# Fitting a helical minibinder to ribosomal protein uS7

This site on small ribosomal subunit protein uS7, from Pseudomonadota, asks a binder to cover a long strip of hydrophobic surface while accommodating the charges around it. The strip runs along a target helix bearing I142, I145 and F152, with strands beside it and W157 at the chain's end. Lysines and arginines line much of its edge. All structures and binding outcomes described here were computed rather than measured.

Target sequence: MSRKSVFNKKSILPDIKFNSILVSKFINLVMISGKKTLAESIVYYALDVLSNNTNKSHLESLENVLNNVRPVIEVKSRKIGGSIYQIPIEVKLDRGNTLAIRWIISFAKKRNEKFNIKIKLSNELLDALNNKGLSIKKRNEIYKIANANKAFAHYRW

Starting binder, 94 residues: DDEEDSELLEAFFQLFEQAIIEVRKKNPGMSDEKYEEMQEFAKLMVKYVKEVEKKEGYEKALDAYLSLIQVFIEALKNGKMSFREAFEEYKKQQ

Backbone model:
């Protein structure tokens, strides 16, 4: 049993515009000092920019970005007693989305552009859609670590 | 510092432990003592990284994990220090 599993998972209401739990989570992660209306305007602006670029719905466009940024950690298949196991160590979809969104927000803030945050967020989302930008570099760093574990697993002396 | 962050770290801890098992399998001449030293390093790393997560947050914990993986790999390859010595040397530099 993991440590005390009293992760007080608060009920997350869908956002008001897209009726989406995912967008609501994005807004909550952008929000500073309880300023939800400001966070909503930032996120909705960035999703509009993204949707216009993809010519797809806001939600589908966001999912495409998150598919690019989200880390997936593979586990090795193991053969024990003639049976093949995979020991699944996967980042659950919801938790991978949270991590990807946090990276996108954090790296949007670190962009050197002299724009307000809604434009910097839009630019980071567009970069991530095209497999570019700081969020993608972070994902690649995570995969480099996972690959280092795999590489030493084959070490012989 | 969130639940999702902690679970990603747990996934990395599991990957490291699996890699140690694979190294043992690839090197059948490895002594039980050396295998136990590798397992001890993993336990020390888990404890230390979790303390860093609690005190300094997830990003610092991930940095510590990355550094300690490299420390382990270097000790595995060159053999100048035991795994425990390499871990303690890392801590002194923090």
């Amino acid at each position: 049993m993991s440590r005390k599993s009293v992760f007080n998972k608060k009920s997350i209401l869908p956002d008001i515009k897209f009726n989406s739990i995912l967008v609501s989570k994005f807004i909550n992660l952008v929000m500073i000092s309880g300023k939800k209306t400001l966070a909503e305007s930032i996120v909705y602006y960035a999703l509009d920019v993204l949707s216009n670029n993809t010519n797809k719905s806001h939600l589908e466009s966001l999912e495409n970005v998150l598919n690019n940024v989200r880390p997936v950690i593979e586990v090795k298949s193991r053969k024990i007693g003639g049976s093949i196991y995979q020991i699944p160590i996967e980042v659950k979809l919801d938790r991978g989305n949270t991590l990807a969104i946090r990276w996108i927000i954090s790296f949007a803030k670190k962009r050197n552009e002299k724009f307000n945050i809604k434009i910097k967020l839009s630019n980071e989302l567009l970069d991530a859609l095209n497999n570019k930008g700081l969020s993608i570099k972070k994902r690649n760093e995570i995969y480099k670590i996972a690959n280092a574990n795999k590489a030493f697993a084959h070490y012989r002396w | 510092d969130d639940e999702e962050d902690s679970e990603l770290l747990e996934a990395f801890f599991q990957l490291f432990e699996q890699a140690i098992i694979e190294v043992r399998k690839k090197n059948p001449g490895m002594s039980d003592e050396k295998y136990e030293e590798m397992q001890e390093f993993a336990k020390l790393m888990v404890k230390y990284v979790k303390e860093v997560e609690k005190k300094e947050g997830y990003e610092k914990a991930l940095d510590a994990y990355l550094s300690l993986i490299q420390v382990f790999i270097e000790a595995l390859k060159n053999g100048k220090m035991s795994f425990r010595e390499a871990f303690e040397e890392y801590k002194k530099q923090q």

The binder faced the site mainly with its first and third helices. Each mutant was made from the best design so far, the incumbent, and compared with it.

## The middle of helix 1

The first mutant was E3L/Q14R/L15V. Binder E3 and Q14 only grazed target K9 and I89, while L15 sat against target I73, V75, A146 and N149. The mutant was predicted to bind far less strongly than the incumbent. No reliable pose emerged. Shortening the well-surrounded leucine may have cost packing, but the changes were not separated.

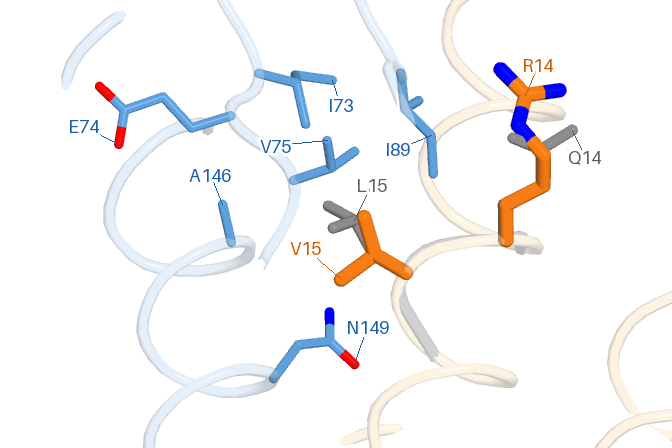
L15V and Q14R, laid onto the earlier pose near target I73, V75, I89 and N149, with old side chains gray, new ones orange and target residues blue. Dashes in these pictures mark polar contacts in a single prediction; the discussion ignores those that don't recur across predictions.

In A11L/F16G/A19G, binder A11 had brushed target I73, F16 had rested on F152, and A19 on F152 and A153. Predicted binding dropped, and the complex could not be modelled with confidence. Glycine removes packing surface and destabilizes helices, so the two glycines were plausible causes.

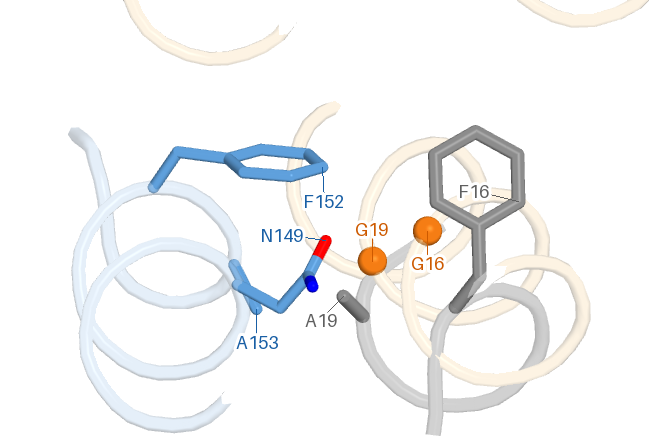
F16G and A19G beside target N149, F152 and A153.

L15K alone replaced the binder leucine lying between the target's I73/V75 strand and its helix. The change was predicted to harm binding. It gave no dependable pose, perhaps because this largely apolar recess offered little to compensate a buried charge.

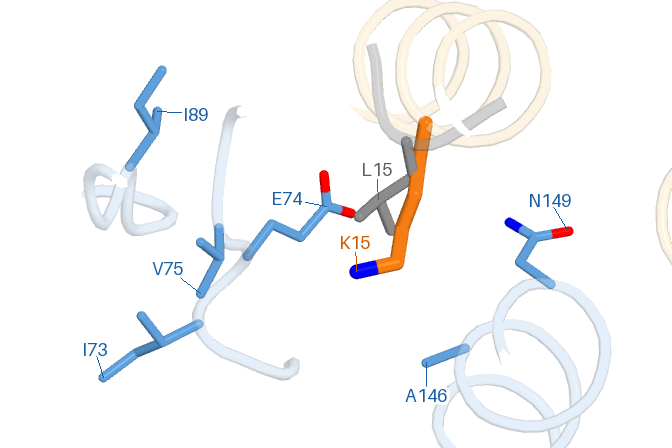
L15K among target I73, V75, A146 and N149.

## The edges of the site

E7P/L76I altered binder E7, which skimmed target R95, and helix 3's L76, which lay against target F152, Y155 and W157. This mutant was a much weaker binder in the prediction, and its placement was uncertain. Proline could have disrupted helix 1, or isoleucine's branching could have fitted the aromatic cluster poorly.

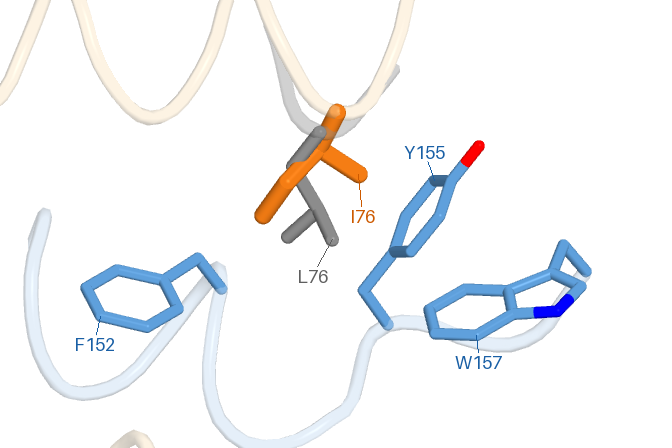
L76I, laid onto the earlier pose, with target F152, Y155 and W157.

E7S changed only that glutamate at the fringe of target R95. Binding was expected to persist about unchanged, and the starting design remained the incumbent. Serine also just reached R95. In a shifted pose, binder D5 lost its salt bridge to target R102, while binder L66 and I69 met target K144 and A148. The glutamate apparently contributed little in this design.

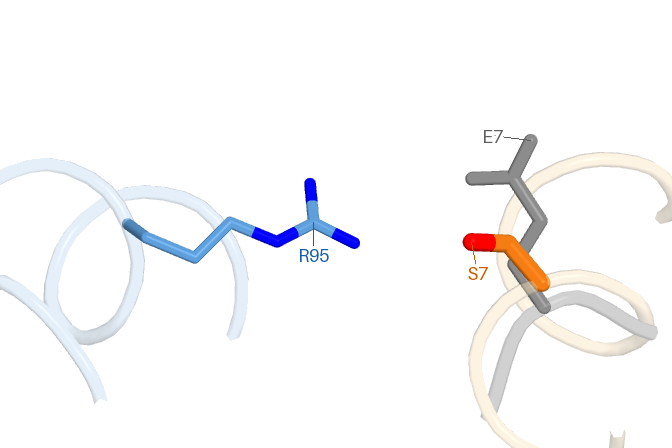
E7S near target R95, with the old binder laid onto the new pose.

## Beside the target's strands

A11L/K43D enlarged the binder alanine that brushed target I73 and reversed a helix 2 charge with no stable target contact. The mutant was predicted to bind more strongly and became the incumbent. L11 now packed against target I73, and the pose moved: binder Q18 hydrogen-bonded to the backbone of target K76, and binder D1 replaced D5 as the partner of target R102. Leucine plausibly filled space that alanine had left, although K43D may have helped indirectly.

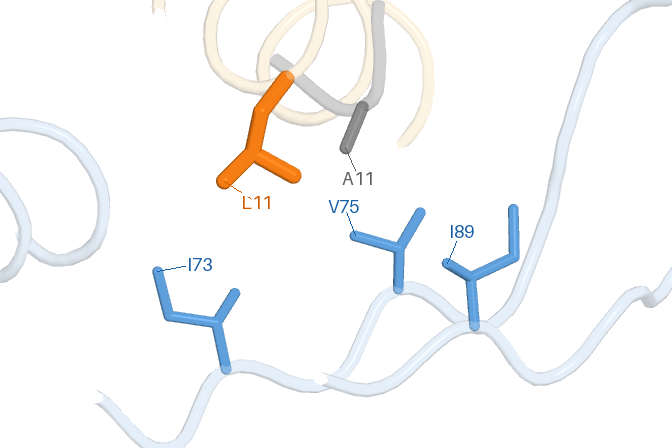
A11L beside target I73, V75 and I89.

F12R/L15F/K26R changed binder F12, which covered target I142 and I145, along with L15 in its recess and K26 against target H154. Predicted binding fell sharply, with no credible pose. A charge on two isoleucines or an oversized ring in the recess could each have been responsible.

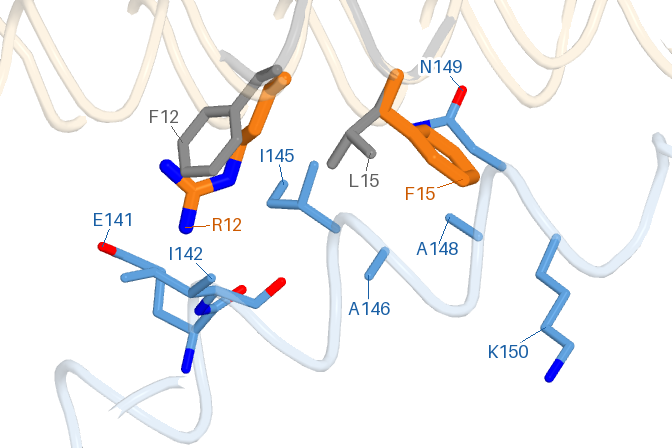
F12R and L15F, laid onto the earlier pose, near target I142, I145, A146 and N149.

L15I/I69F paired an isomer of the recess leucine with a larger residue at binder I69, which touched target A148 and F152. Together the changes were predicted to be harmful. I15 met target I89 and N149 but no longer I73, V75 or A146, while F69 added N149 to its neighbors. Binder Q18 lost its hydrogen bond. The ring may have nudged helix 1 out of position, but neither change was tested alone.

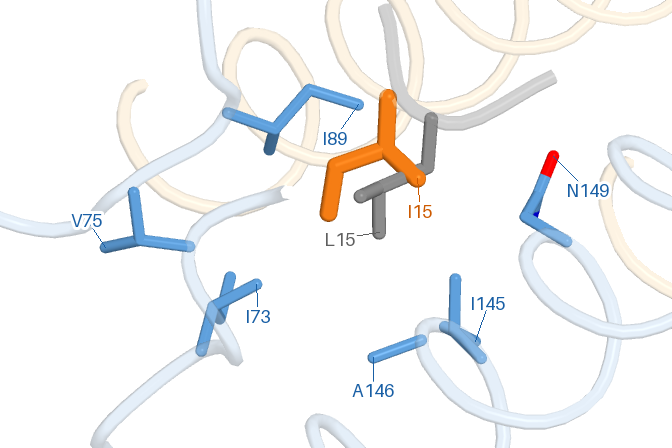
L15I among target I73, V75, I89 and N149.

## Around target N149 and F152

F16Q replaced the binder ring that lay on target N149 and F152. The mutant was modelled as a far weaker binder and had no trustworthy pose. A flexible amide was probably a poor substitute for a broad hydrophobic face against F152.

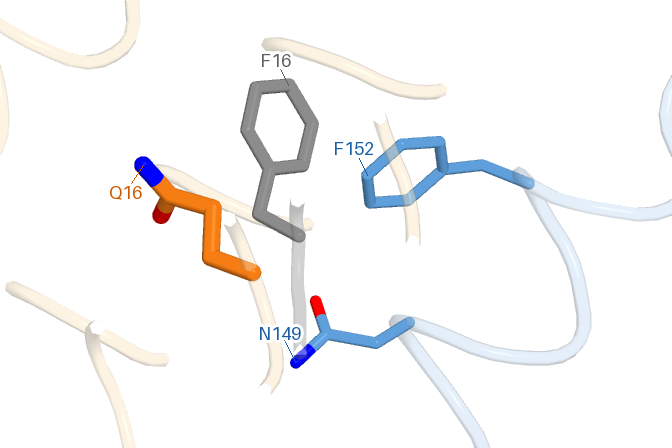
F16Q beside target N149 and F152.

F16Q/K26N combined that change with a shorter residue at binder K26, which rested on target H154. Binding was expected to deteriorate greatly, and again the pose was unresolved. F16Q alone had done as much, so little could be learned about K26N.

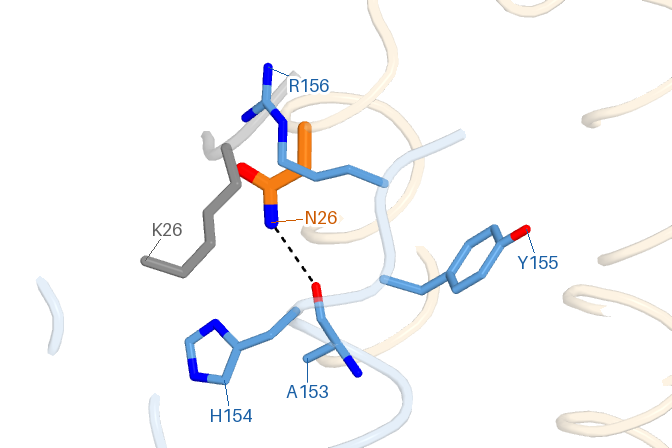
K26N near target A153, H154, Y155 and R156.

## Along the length of helix 1

In Q14A/L15I/E17H, binder Q14 had lightly touched target V75, R78 and I89, L15 had occupied its recess, and E17 had made no lasting contact. The mutant was predicted to bind more strongly and took over as incumbent. A14 met target Q86, I15 packed on I73, P88, I145 and N149, and H17 stayed clear of the target. Binder L11 extended to target E74 and V75. Trimming position 14 may have let the helix settle against the strands. Since L15I had also appeared in a weaker mutant, its value may have depended on the accompanying changes.

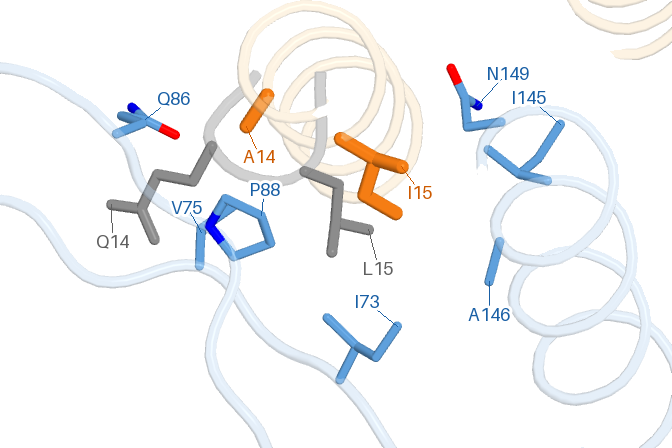
Q14A and L15I with target I73, V75, Q86, P88 and N149.

E22Q removed the charge from a binder residue resting on target A153. Predicted binding stayed about level, and the change was not kept. Glutamine made the same contact, suggesting that the charge mattered little.

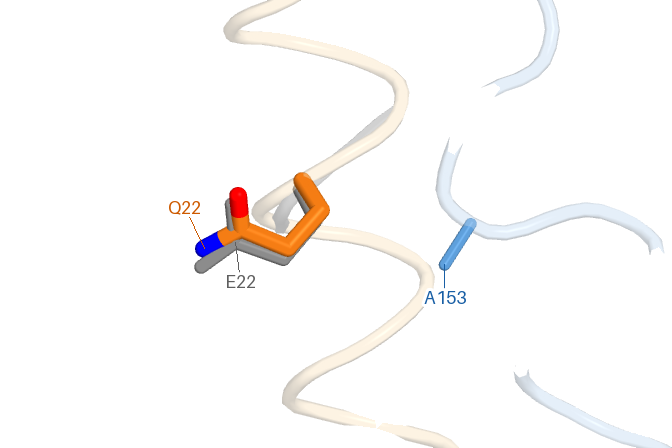
E22Q beside target A153.

L8H/E59G/K77F reached across both contacting helices. Binder L8 lay on target K138 and I142, E59 formed a salt bridge with K137 despite the nearby E141, and K77 leaned on Y155. The combination was predicted to be very harmful. H8 kept the same neighbors and F77 added F152, but G59 lost touch with the target, as did binder L11 with I73. The missing salt bridge, a glycine within helix 3 and a more polar residue over I142 were all possible causes.

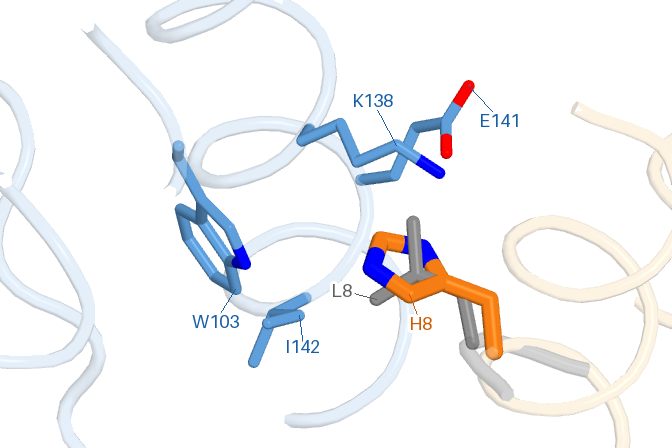
L8H among target W103, K138, E141 and I142.

## The target's C-terminal patch

F16Q was tried again on the newer incumbent, where the binder ring packed on target F152. It again gave a far weaker predicted binder. This time a pose was available, in which Q16 only skimmed target N149 and F152. Binder I20 moved onto F152, but binder E22 and K26 lost target A153 and H154. Neighboring residues apparently could not replace the ring.

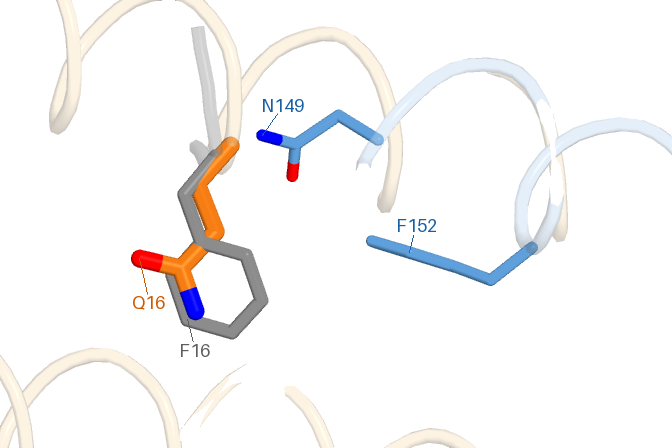
F16Q with target N149 and F152.

F16E put an acid in place of the same ring on target F152. Binding was expected to deteriorate severely. E16 scarcely reached target N149 and left F152 altogether, although binder I20 and M38 moved against it. As with glutamine, the likely problem was the loss of hydrophobic cover.

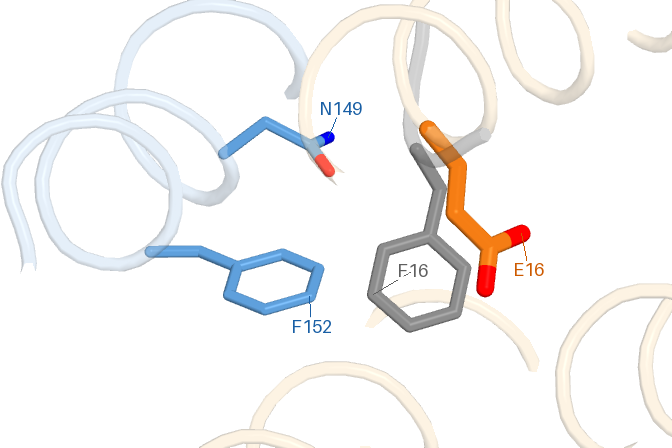
F16E with target N149 and F152.

E22V placed a short, branched side chain where the binder glutamate met target A153. The mutant was predicted to bind less strongly. Valine still touched A153, so the contacts did not explain the loss. Its lower helix propensity than either glutamate or glutamine was one possibility.

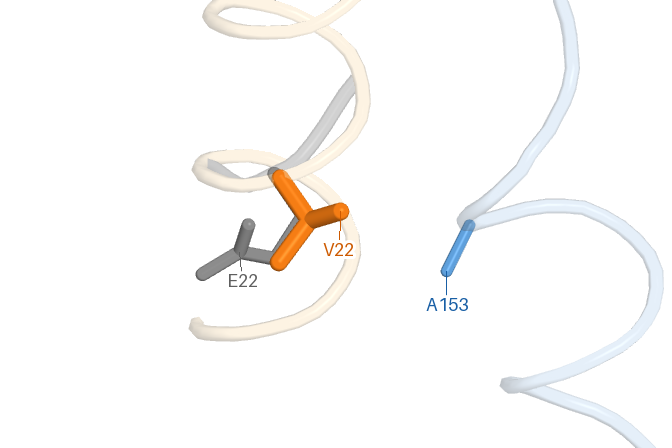
E22V beside target A153.

F16Q/V23F removed the ring on target F152 and added one at binder V23, which packed on target F152, A153 and W157. Predicted binding dropped. Q16 again made only glancing contact, while F23 lay against target F152, Y155 and W157. The loss was milder than with F16Q alone, suggesting that the new ring partly compensated. V23F was not tried with F16 intact.

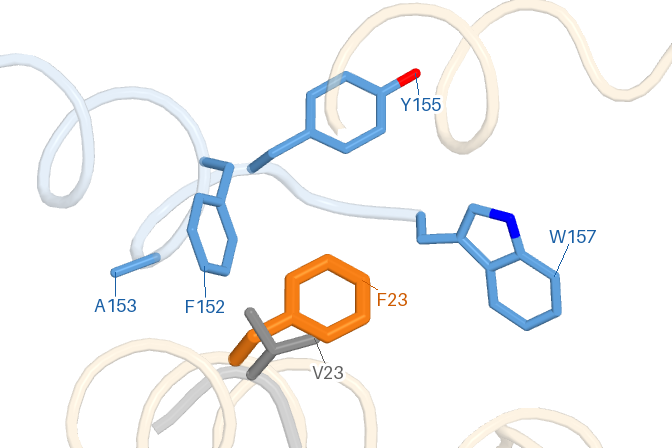
V23F among target F152, A153, Y155 and W157.

## The start of helix 1

E4I replaced a binder glutamate that hydrogen-bonded to target S106, lay on F107 and formed a salt bridge with K110. The change was predicted to be highly beneficial and was kept. I4 packed on target W103 and F107, binder L8 also reached W103, and binder E7 gained a salt bridge to R102. Covering two aromatic side chains probably outweighed the lost polar bonds, which had to compete with water.

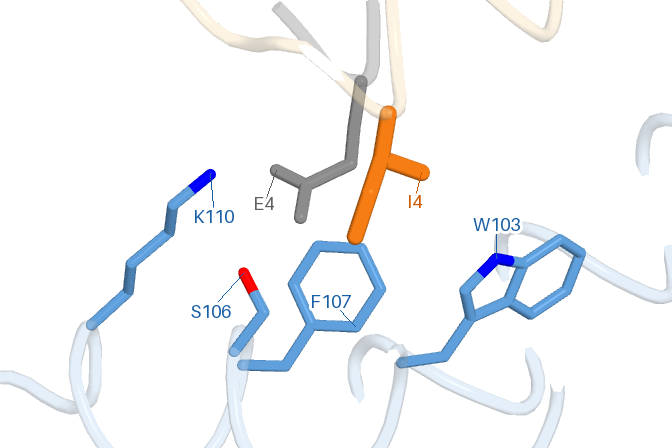
E4I among target W103, S106, F107 and K110.

## What this target wants from a binder

The best design overall carried E4I/A11L/Q14A/L15I/E17H/K43D. Its interface was modelled with confidence, and it was predicted to bind far better than the start.

Final binder: DDEIDSELLELFFAIFHQAIIEVRKKNPGMSDEKYEEMQEFADLMVKYVKEVEKKEGYEKALDAYLSLIQVFIEALKNGKMSFREAFEEYKKQQ

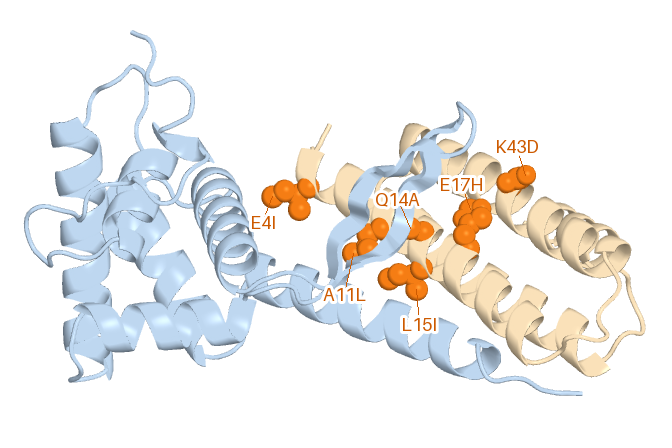
The final complex, with the target pale blue, the binder pale orange and side chains that differ from the start as orange spheres.

The predictions favor a continuous hydrophobic face along binder helix 1. The clearest evidence, from single changes, supports isoleucine at position 4 against target W103 and F107, phenylalanine at 16 against F152, and leucine over lysine at 15. Between 4 and 16, the favored design has L8 and F12 over target I142, L11 against the I73 strand, a small residue at 14 and isoleucine at 15, though these were judged only in combinations.

In the model, binder V23 and L76 meet the target's aromatic tail, while L62, Y65, L66 and I69 cover the I145/A148 face. Acidic binder residues sit at the rim, where D2, D5, E7 and E59 pair with target K110, K138, R102 and K137, respectively. Binder position 22 accepts glutamate or glutamine.

The predictions argue against lysine at binder position 15, polar residues at 16 and valine at 22. They also suggest caution with glycine or proline in the contacting helices, since every mutant introducing either fared worse, although always alongside other changes.